# Designing a minibinder for a predicted pPIWI-associating nuclease domain

A tryptophan, the bulkiest of amino acids, sits at one end of this site, beside a helical surface where glycines and alanines lie among aromatic residues. The target is a predicted pPIWI-associating nuclease domain-containing protein from Bacteria candidate phyla, possibly just one domain of it.

Target sequence: MSEYQRKLDELLQEVDPGLVEFRLGCWSAFRAKGYDYVGQASSSMRRLVTDVLVHIAPDDKVTNTDYFKNSPKAKTRKGEISWGARIFCATNYDKNKAEHLERLATGLLSAYGNLSAWDHTPLKLHDFVYGFFVAIEGYLLSLLSEVKKEK

The starting design, a helical binder of 83 residues: NKKIKKLKKLIKELIKKFKKDIKGNPKQVKKLDKVFDKVKKSKSKKKLMKLFQKIFSIVIEVDEKIIEKHALLIAPIFLFIFS

In silico complex, binder last:
Amino acid sequence: MSEYQRKLDELLQEVDPGLVEFRLGCWSAFRAKGYDYVGQASSSMRRLVTDVLVHIAPDDKVTNTDYFKNSPKAKTRKGEISWGARIFCATNYDKNKAEHLERLATGLLSAYGNLSAWDHTPLKLHDFVYGFFVAIEGYLLSLLSEVKKEK
Amino acid sequence: NKKIKKLKKLIKELIKKFKKDIKGNPKQVKKLDKVFDKVKKSKSKKKLMKLFQKIFSIVIEVDEKIIEKHALLIAPIFLFIFS
Repeated sequence: MSEYQRKLDELLQEVDPGLVEFRLGCWSAFRAKGYDYVGQASSSMRRLVTDVLVHIAPDDKVTNTDYFKNSPKAKTRKGEISWGARIFCATNYDKNKAEHLERLATGLLSAYGNLSAWDHTPLKLHDFVYGFFVAIEGYLLSLLSEVKKEK
Repeated sequence: NKKIKKLKKLIKELIKKFKKDIKGNPKQVKKLDKVFDKVKKSKSKKKLMKLFQKIFSIVIEVDEKIIEKHALLIAPIFLFIFS
């Protein structure tokens, strides 16, 4: 296990031990190479980001703010709390930190959305998804490190 | 444009770091040098995305764990490619 993964797991453990098990499960599913393993593991990594955000910025913490009540970006089209709203809440509404982290998360979600366009070259897709998992973990480490500094 | 310049800078930085990590593997170092030259010449986000993909394949031929060393640099590259 790499040094950044040890640091990430320390931070995830502080948030909720189940997140560490979830992260390890994503890698286990990806390495098992079952049917559609790339899509399933990639979806699980996206869910990991969502679960982390929900833990560090739970609904009641987010919805009880003027930011949430007044910002058109605080909700998705389906009326759900956006990742942006959770990131703003988790960074104590530091606009520069929150906007940077939100743009990074948006890029990772866009990468996830493009995975289906790569299905016809499975070996190249495997290598790219490996890099995508590492990018997700790098994002989570950056996010959780900034949140810890705020405390 | 400004975003393409930033993307190229980050990809070139990543290649330099990977070259140090795989320095005992001259075949793969040569492959990374060729990719580096193509990144320098590229003006297209689409071409840079393909070159970025190829970097992972080359490094994985040596040891996939090496990719994990640079998570904090890889994450922002995804930002510029897919945002």

Nothing here is measured in a lab: the structures are computed, and each effect is judged from a computed score of the interface. All mutations are in the binder, and each mutant is made from and compared with the current lead, initially the starting design.

## The aromatic residues of binder helix 5

What does Phe82Thr do to a position that touches the target's Gly107, Ser110, Ala111, Asn114 and Phe128?

Result: Predicted affinity is about the same, and the lead stays. Thr82 keeps the contact with Ala111 and hydrogen-bonds to the backbone of Gly107, which may make up for the lost ring.

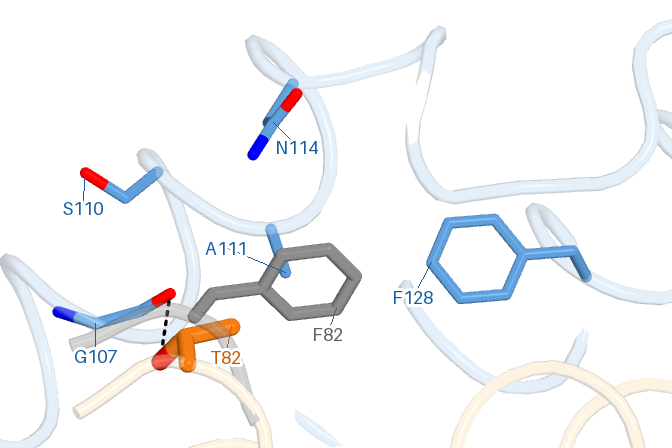
Phe82Thr beside target Gly107, Ser110, Ala111 and Phe128, with the old side chain gray, the new one orange and the target's residues blue. In every panel, a dashed line is a polar contact in that particular model; only those that persist from model to model count as bonds in the text.

What happens when Phe78Met is paired with Phe82Leu? Besides Phe82, this replaces a ring lying against the target's Leu108, Ala111, Phe128, Gly131, Phe132 and Ala135.

Result: The mutant ranks worse and is dropped. Its placement on the target is too uncertain to read contacts from, and the two mutations cannot be separated.

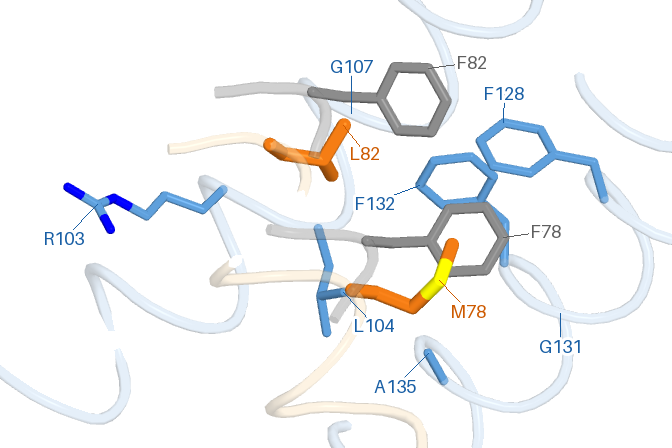
Phe78Met and Phe82Leu with target Leu104, Gly107, Phe128 and Phe132.

How do Ile60Lys, Ile74Tyr and Phe78Ser fare together? Ile60 touches the target's Asp127, Ile74 touches Ala135, and Phe78 fills the hydrophobic patch around Phe132.

Result: Predicted affinity is far lower, again with no reliable bound structure. Serine could leave that patch unfilled, though either of the other mutations may contribute.

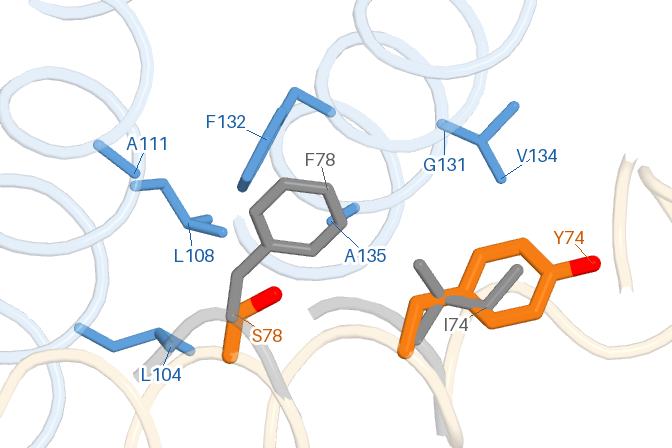
Phe78Ser and Ile74Tyr with target Leu108, Gly131, Phe132 and Ala135.

## Around the junction of helices 4 and 5

What comes of Ala71Pro, at the start of helix 5, where alanine meets the target's Tyr4 and Val134?

Result: Predicted affinity increases greatly, and this mutant becomes the current lead. Pro71 touches only Tyr4, while binder Glu68 gains a hydrogen bond to the target's Ser2 and binder Lys65 comes near the like-charged Arg31. Proline restricts the backbone and is often comfortable in a helix's first turn, so it may steady this junction.

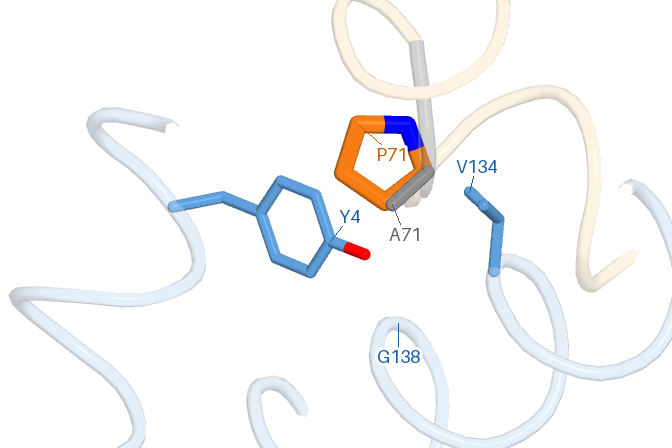
Ala71Pro with target Tyr4, Val134 and Gly138.

What if Leu72Tyr, Ile74Thr and Phe82Leu are combined? In the current lead, Leu72 rests on the target's Gly138 and Ile74 on Ala135, while Phe82 reaches Ser110, Ala111, Asn114, Trp118 and Phe128.

Result: This mutant is inferior by the score. Tyr72 only grazes Gly138 and Leu141, Thr74 meets Gly131, Val134 and Ala135, and Leu82 shifts to Gly107 and Phe132. Binder Ile67 and Glu68 also lose contacts with Val134 and Tyr4, respectively, so the cost may be spread across the interface.

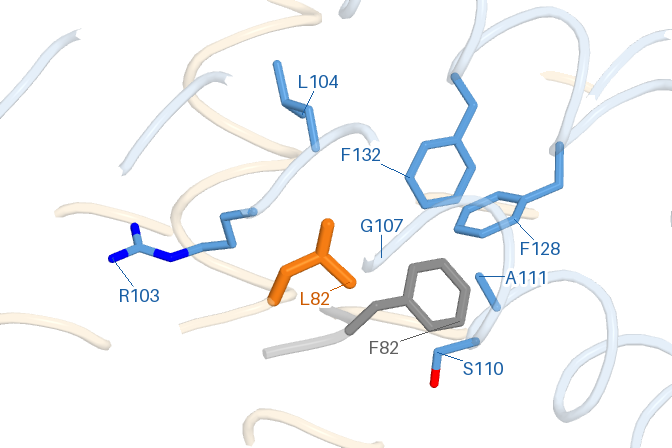
Phe82Leu with target Gly107, Ser110, Ala111 and Phe132.

How does the binder respond to Glu68Gln with Phe78Val? Glu68 touches the target's Tyr4, hydrogen-bonds to Ser2 and Tyr130, and forms a salt bridge with Arg31; Phe78 occupies its hydrophobic patch.

Result: Predicted affinity decreases sharply. Gln68 keeps Tyr4 and Tyr130 but loses the salt bridge and the bond to Ser2, and Val78 reaches only Phe132 and Ala135. Both the lost charge and the smaller side chain could matter.

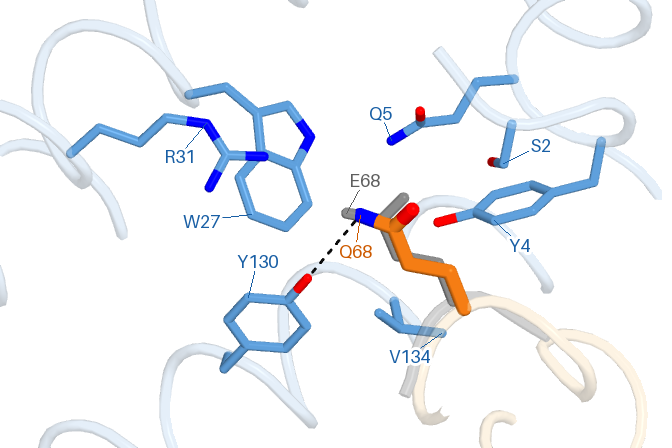
Glu68Gln with target Ser2, Tyr4, Arg31 and Tyr130.

## Along the face of helix 5

What does Phe78His do by itself, placing a different ring in the patch between the target's Leu108, Phe128 and Ala135?

Result: It ranks far worse. His78 touches Leu104, Gly131, Phe132 and Ala135 but not Leu108, Ala111 or Phe128, and neighboring contacts rearrange. A smaller, polar ring probably suits this greasy surface poorly, which agrees with the declines in the mutants carrying methionine, serine or valine here.

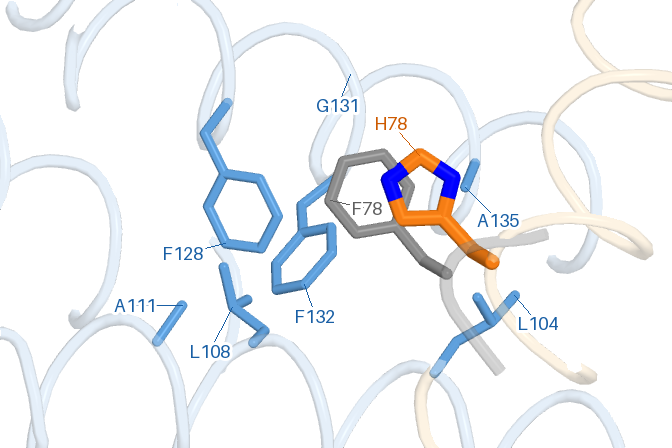
Phe78His with target Leu108, Ala111, Phe128 and Phe132.

What about Leu79Phe, which enlarges a side chain lying against the target's Arg103 and Leu104?

Result: The ranking is essentially unchanged, and leucine stays. Phe79 meets the same two residues, so its extra bulk appears to find nothing more to cover.

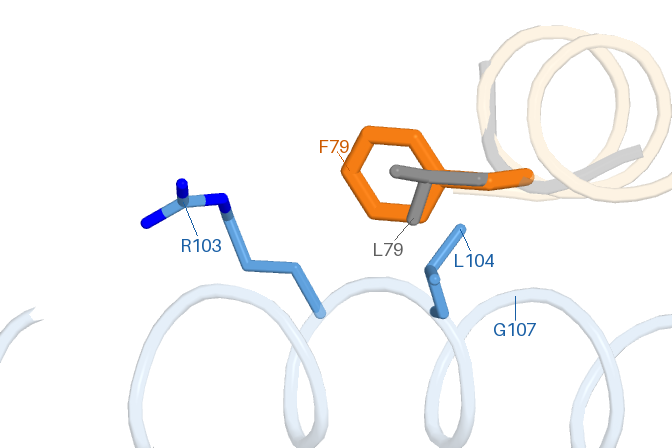
Leu79Phe with target Arg103, Leu104 and Gly107.

Where do Leu72Glu and Phe82Met take the design? They replace the leucine over the target's Gly138 and the ring that spans Ser110 to Phe128.

Result: Predicted affinity is lower. Glu72 makes no lasting contact, and Met82 touches just Gly107 and Phe128. A carboxylate seems ill suited to the nonpolar surface at Gly138, but the reduced reach of position 82 may also count.

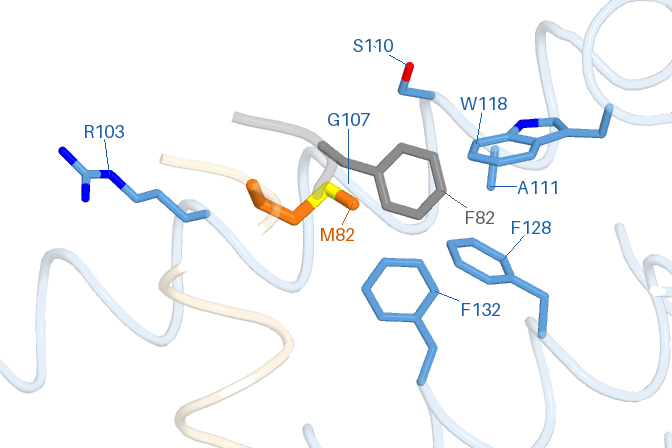
Phe82Met with target Gly107, Ser110, Trp118 and Phe128.

And Leu79Val, which shortens the side chain facing the target's Arg103 and Leu104?

Result: Predicted affinity holds level, so the lead is unchanged. Val79 keeps Leu104 and trades Arg103 for Gly107. With phenylalanine also neutral, size seems to matter little here.

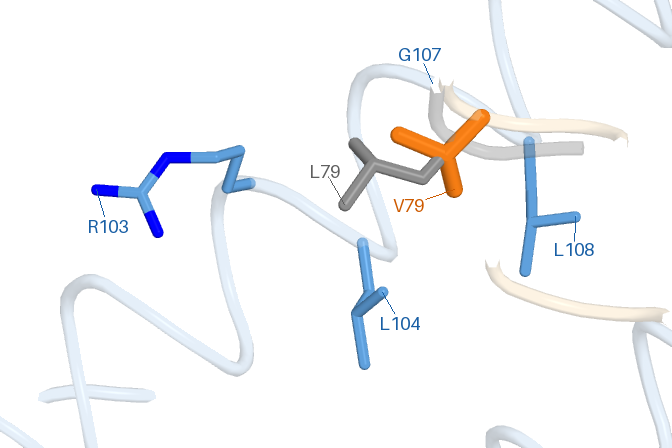
Leu79Val with target Arg103, Leu104 and Gly107.

## Helix 3 and the neighboring helices

What follows from Ser57Phe with Glu64Val? Ser57 hydrogen-bonds to the target's Asp127, and Glu64 lies against Tyr130.

Result: The pair is far inferior by the score. Val64 still touches Tyr130, but Phe57 cannot make the hydrogen bond and merely brushes Leu123. Binder Met49, Gln53 and Phe56 each lose a contact, suggesting that helix 3 is displaced, although neither mutation is tested alone.

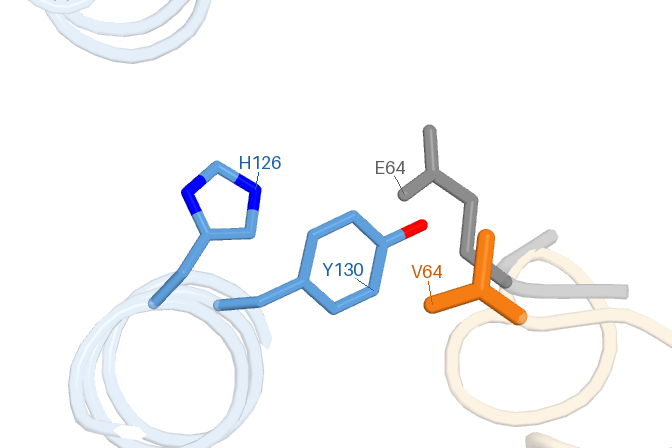
Glu64Val with target His126 and Tyr130.

How do Lys50Leu, Pro71Trp and Phe82Thr act together? Lys50 has no regular partner, Pro71 meets the target's Tyr4, and Phe82 covers the area around Ala111 and Trp118.

Result: Predicted affinity is much lower. Leu50 remains without a partner, Trp71 reaches Tyr4, Gly138 and Leu141, and Thr82 hardly meets Ser110. Binder Leu72 also loses Gly138. Since Phe82Thr was neutral in the starting design, giving up the proline is a plausible, unproven cause.

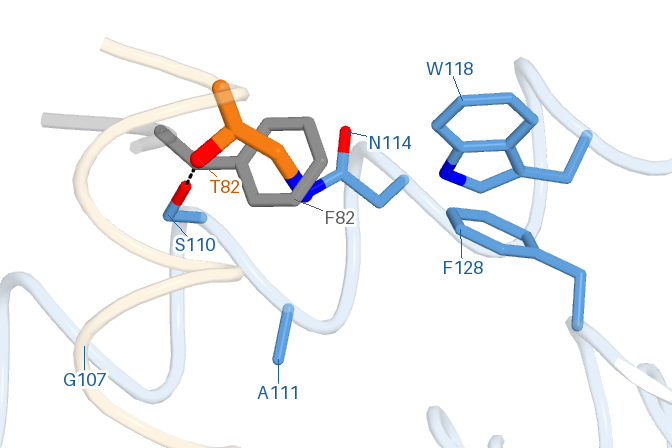
Phe82Thr with target Ser110, Ala111, Trp118 and Phe128.

What is the effect of Ser57Thr, Glu64Asp and Phe82Ile? The original residues contact the target's Asp127, Tyr130 and the Ser110 region, respectively.

Result: The mutant ranks worse. Thr57 touches Lys124 instead of bonding to Asp127, Asp64 keeps Tyr130, and Ile82 meets Ala111, Trp118 and Phe132. Binder Met49 and Gln53 both leave Trp118. As with Phe57, the bond to Asp127 is gone, which may explain part of the decline.

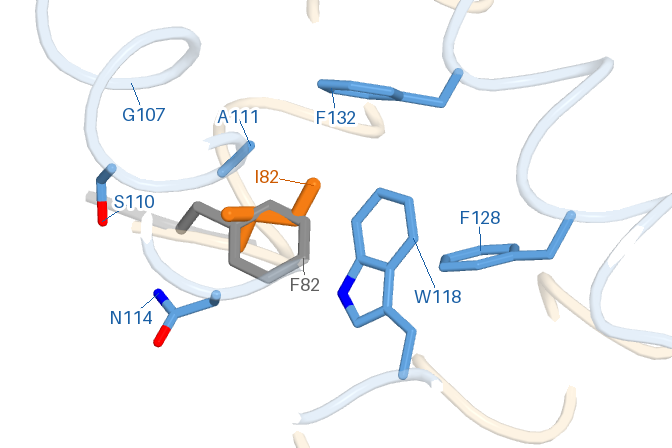
Phe82Ile with target Ala111, Trp118 and Phe132.

What do Met49Leu and Leu72Phe bring, given that Met49 touches the target's Trp118 and Leu72 touches Gly138?

Result: This mutant is superior by the score and takes over as the current lead. Leu49 moves to Phe128, while Phe72 covers both Gly138 and Leu141. Glycine leaves room for a flat ring, though either mutation could be responsible. Tyrosine scarcely engaged this spot, perhaps because of its hydroxyl or its companion mutations.

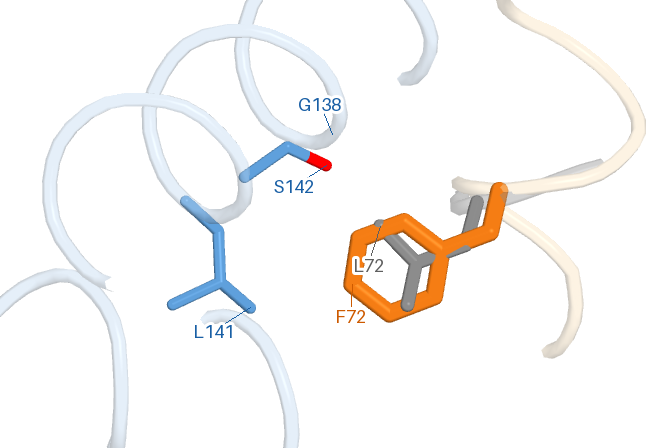
Leu72Phe with target Gly138, Leu141 and Ser142.

## The two ends of the interface

What happens with Pro76Glu, Leu79Ser and Ser83Asn? Pro76 is in faint contact with the target's Leu104, Leu79 lies on Arg103 and Leu104, and the terminal Ser83 has no stable partner.

Result: Predicted affinity is higher, and all three are carried forward in the new lead. Ser79 and Asn83 both hydrogen-bond to the backbone of Arg103, and they touch Leu104 and Gly107, respectively. Glu76 still only skims Leu104. The new bonds may help, as may removing a proline from within helix 5.

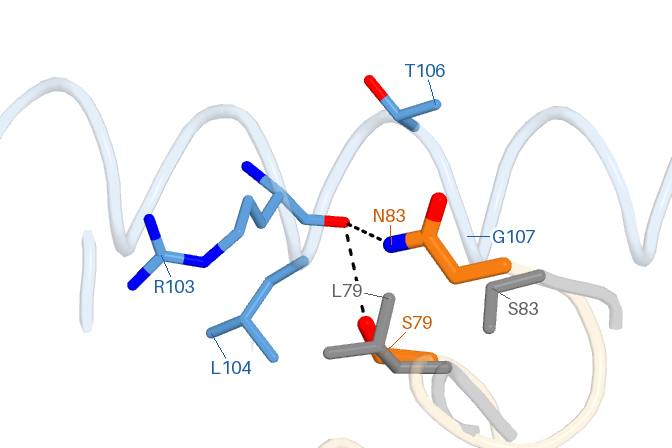
Leu79Ser and Ser83Asn with target Arg103, Leu104 and Gly107.

What does shortening two side chains with Glu68Asp and Ile74Val do? Glu68 now bonds to the target's Ser2 and Tyr130 and touches Tyr4, while Ile74 meets Ala135.

Result: The mutant ranks about level with the current lead, which stays. Asp68 preserves both hydrogen bonds, and Val74 touches Val134 as well as Ala135. The shorter residues appear to do much the same work.

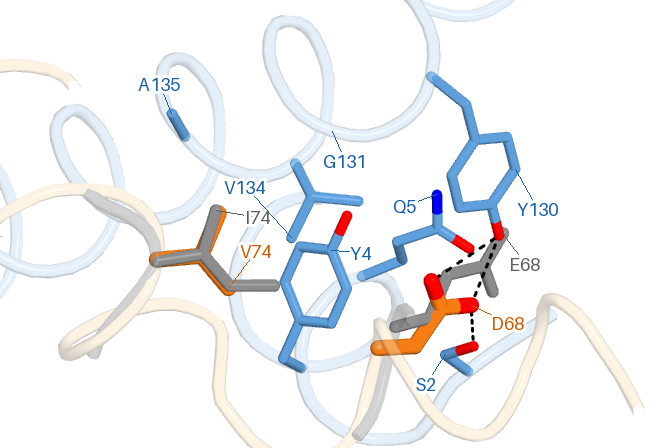
Glu68Asp and Ile74Val with target Ser2, Tyr130, Val134 and Ala135.

How does Glu68Asp fare alongside Leu10Asn and Ile67Val? Glu68 has the partners just described, Leu10 makes no sustained target contact, and Ile67 rests on the target's Tyr130 and Val134.

Result: Predicted affinity shows no real change, and the mutant is not kept. Val67 and Asp68 retain their partners, and Asn10 has none. Binder Glu64 gains a salt bridge with Arg31 while Ser79 loses its bond to Arg103, changes that may offset each other.

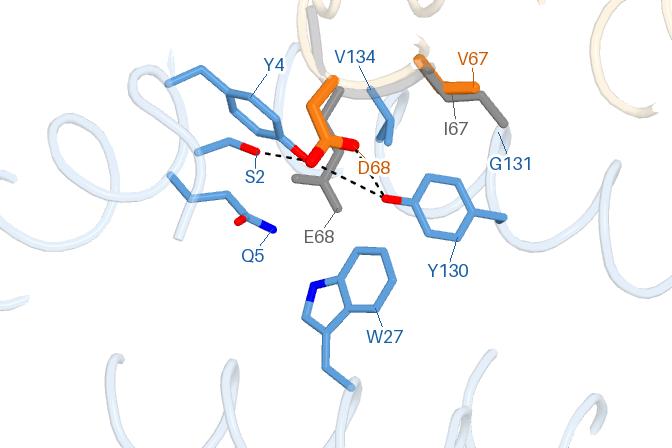
Glu68Asp and Ile67Val with target Ser2, Tyr4, Tyr130 and Val134.

## The whole interface

The best design carries Met49Leu, Ala71Pro, Leu72Phe, Pro76Glu, Leu79Ser and Ser83Asn. It ranks far better than the start, and its interface is predicted with confidence.

Final sequence: NKKIKKLKKLIKELIKKFKKDIKGNPKQVKKLDKVFDKVKKSKSKKKLLKLFQKIFSIVIEVDEKIIEKHPFLIAEIFSFIFN

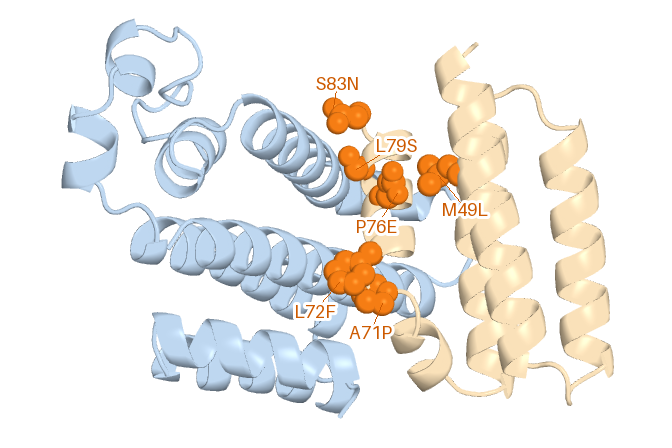
The final complex, with the target pale blue, the binder pale orange and the side chains that differ from the start as orange spheres.

The predictions favor a hydrophobic center, with binder Phe78 over the target's Phe128, Gly131, Phe132 and Ala135, and binder Leu49, Phe52 and Phe56 gathered around Phe128. They also favor proline at binder position 71, beside the target's Tyr4. These choices at 78 and 71 have the clearest support, each from a single mutation.

Evidence from combined mutations supports Phe72 over the target's Gly138 and Leu141, Ser57 bonded to Asp127, and small polar residues at 79 and 83 facing the backbone of Arg103, together with Glu76. Either glutamate or aspartate at 68 can bond to Ser2 and Tyr130. Position 79 tolerates varied sizes, and valine appears acceptable at 67 or 74. Phenylalanine is the safer choice at 82, although threonine matches it in the starting design.

Above all, the predictions argue against a smaller or more polar residue at 78. More tentatively, they disfavor tryptophan in place of Pro71, a negative charge at 72, and replacements at 57 that give up the hydrogen bond to the target's Asp127.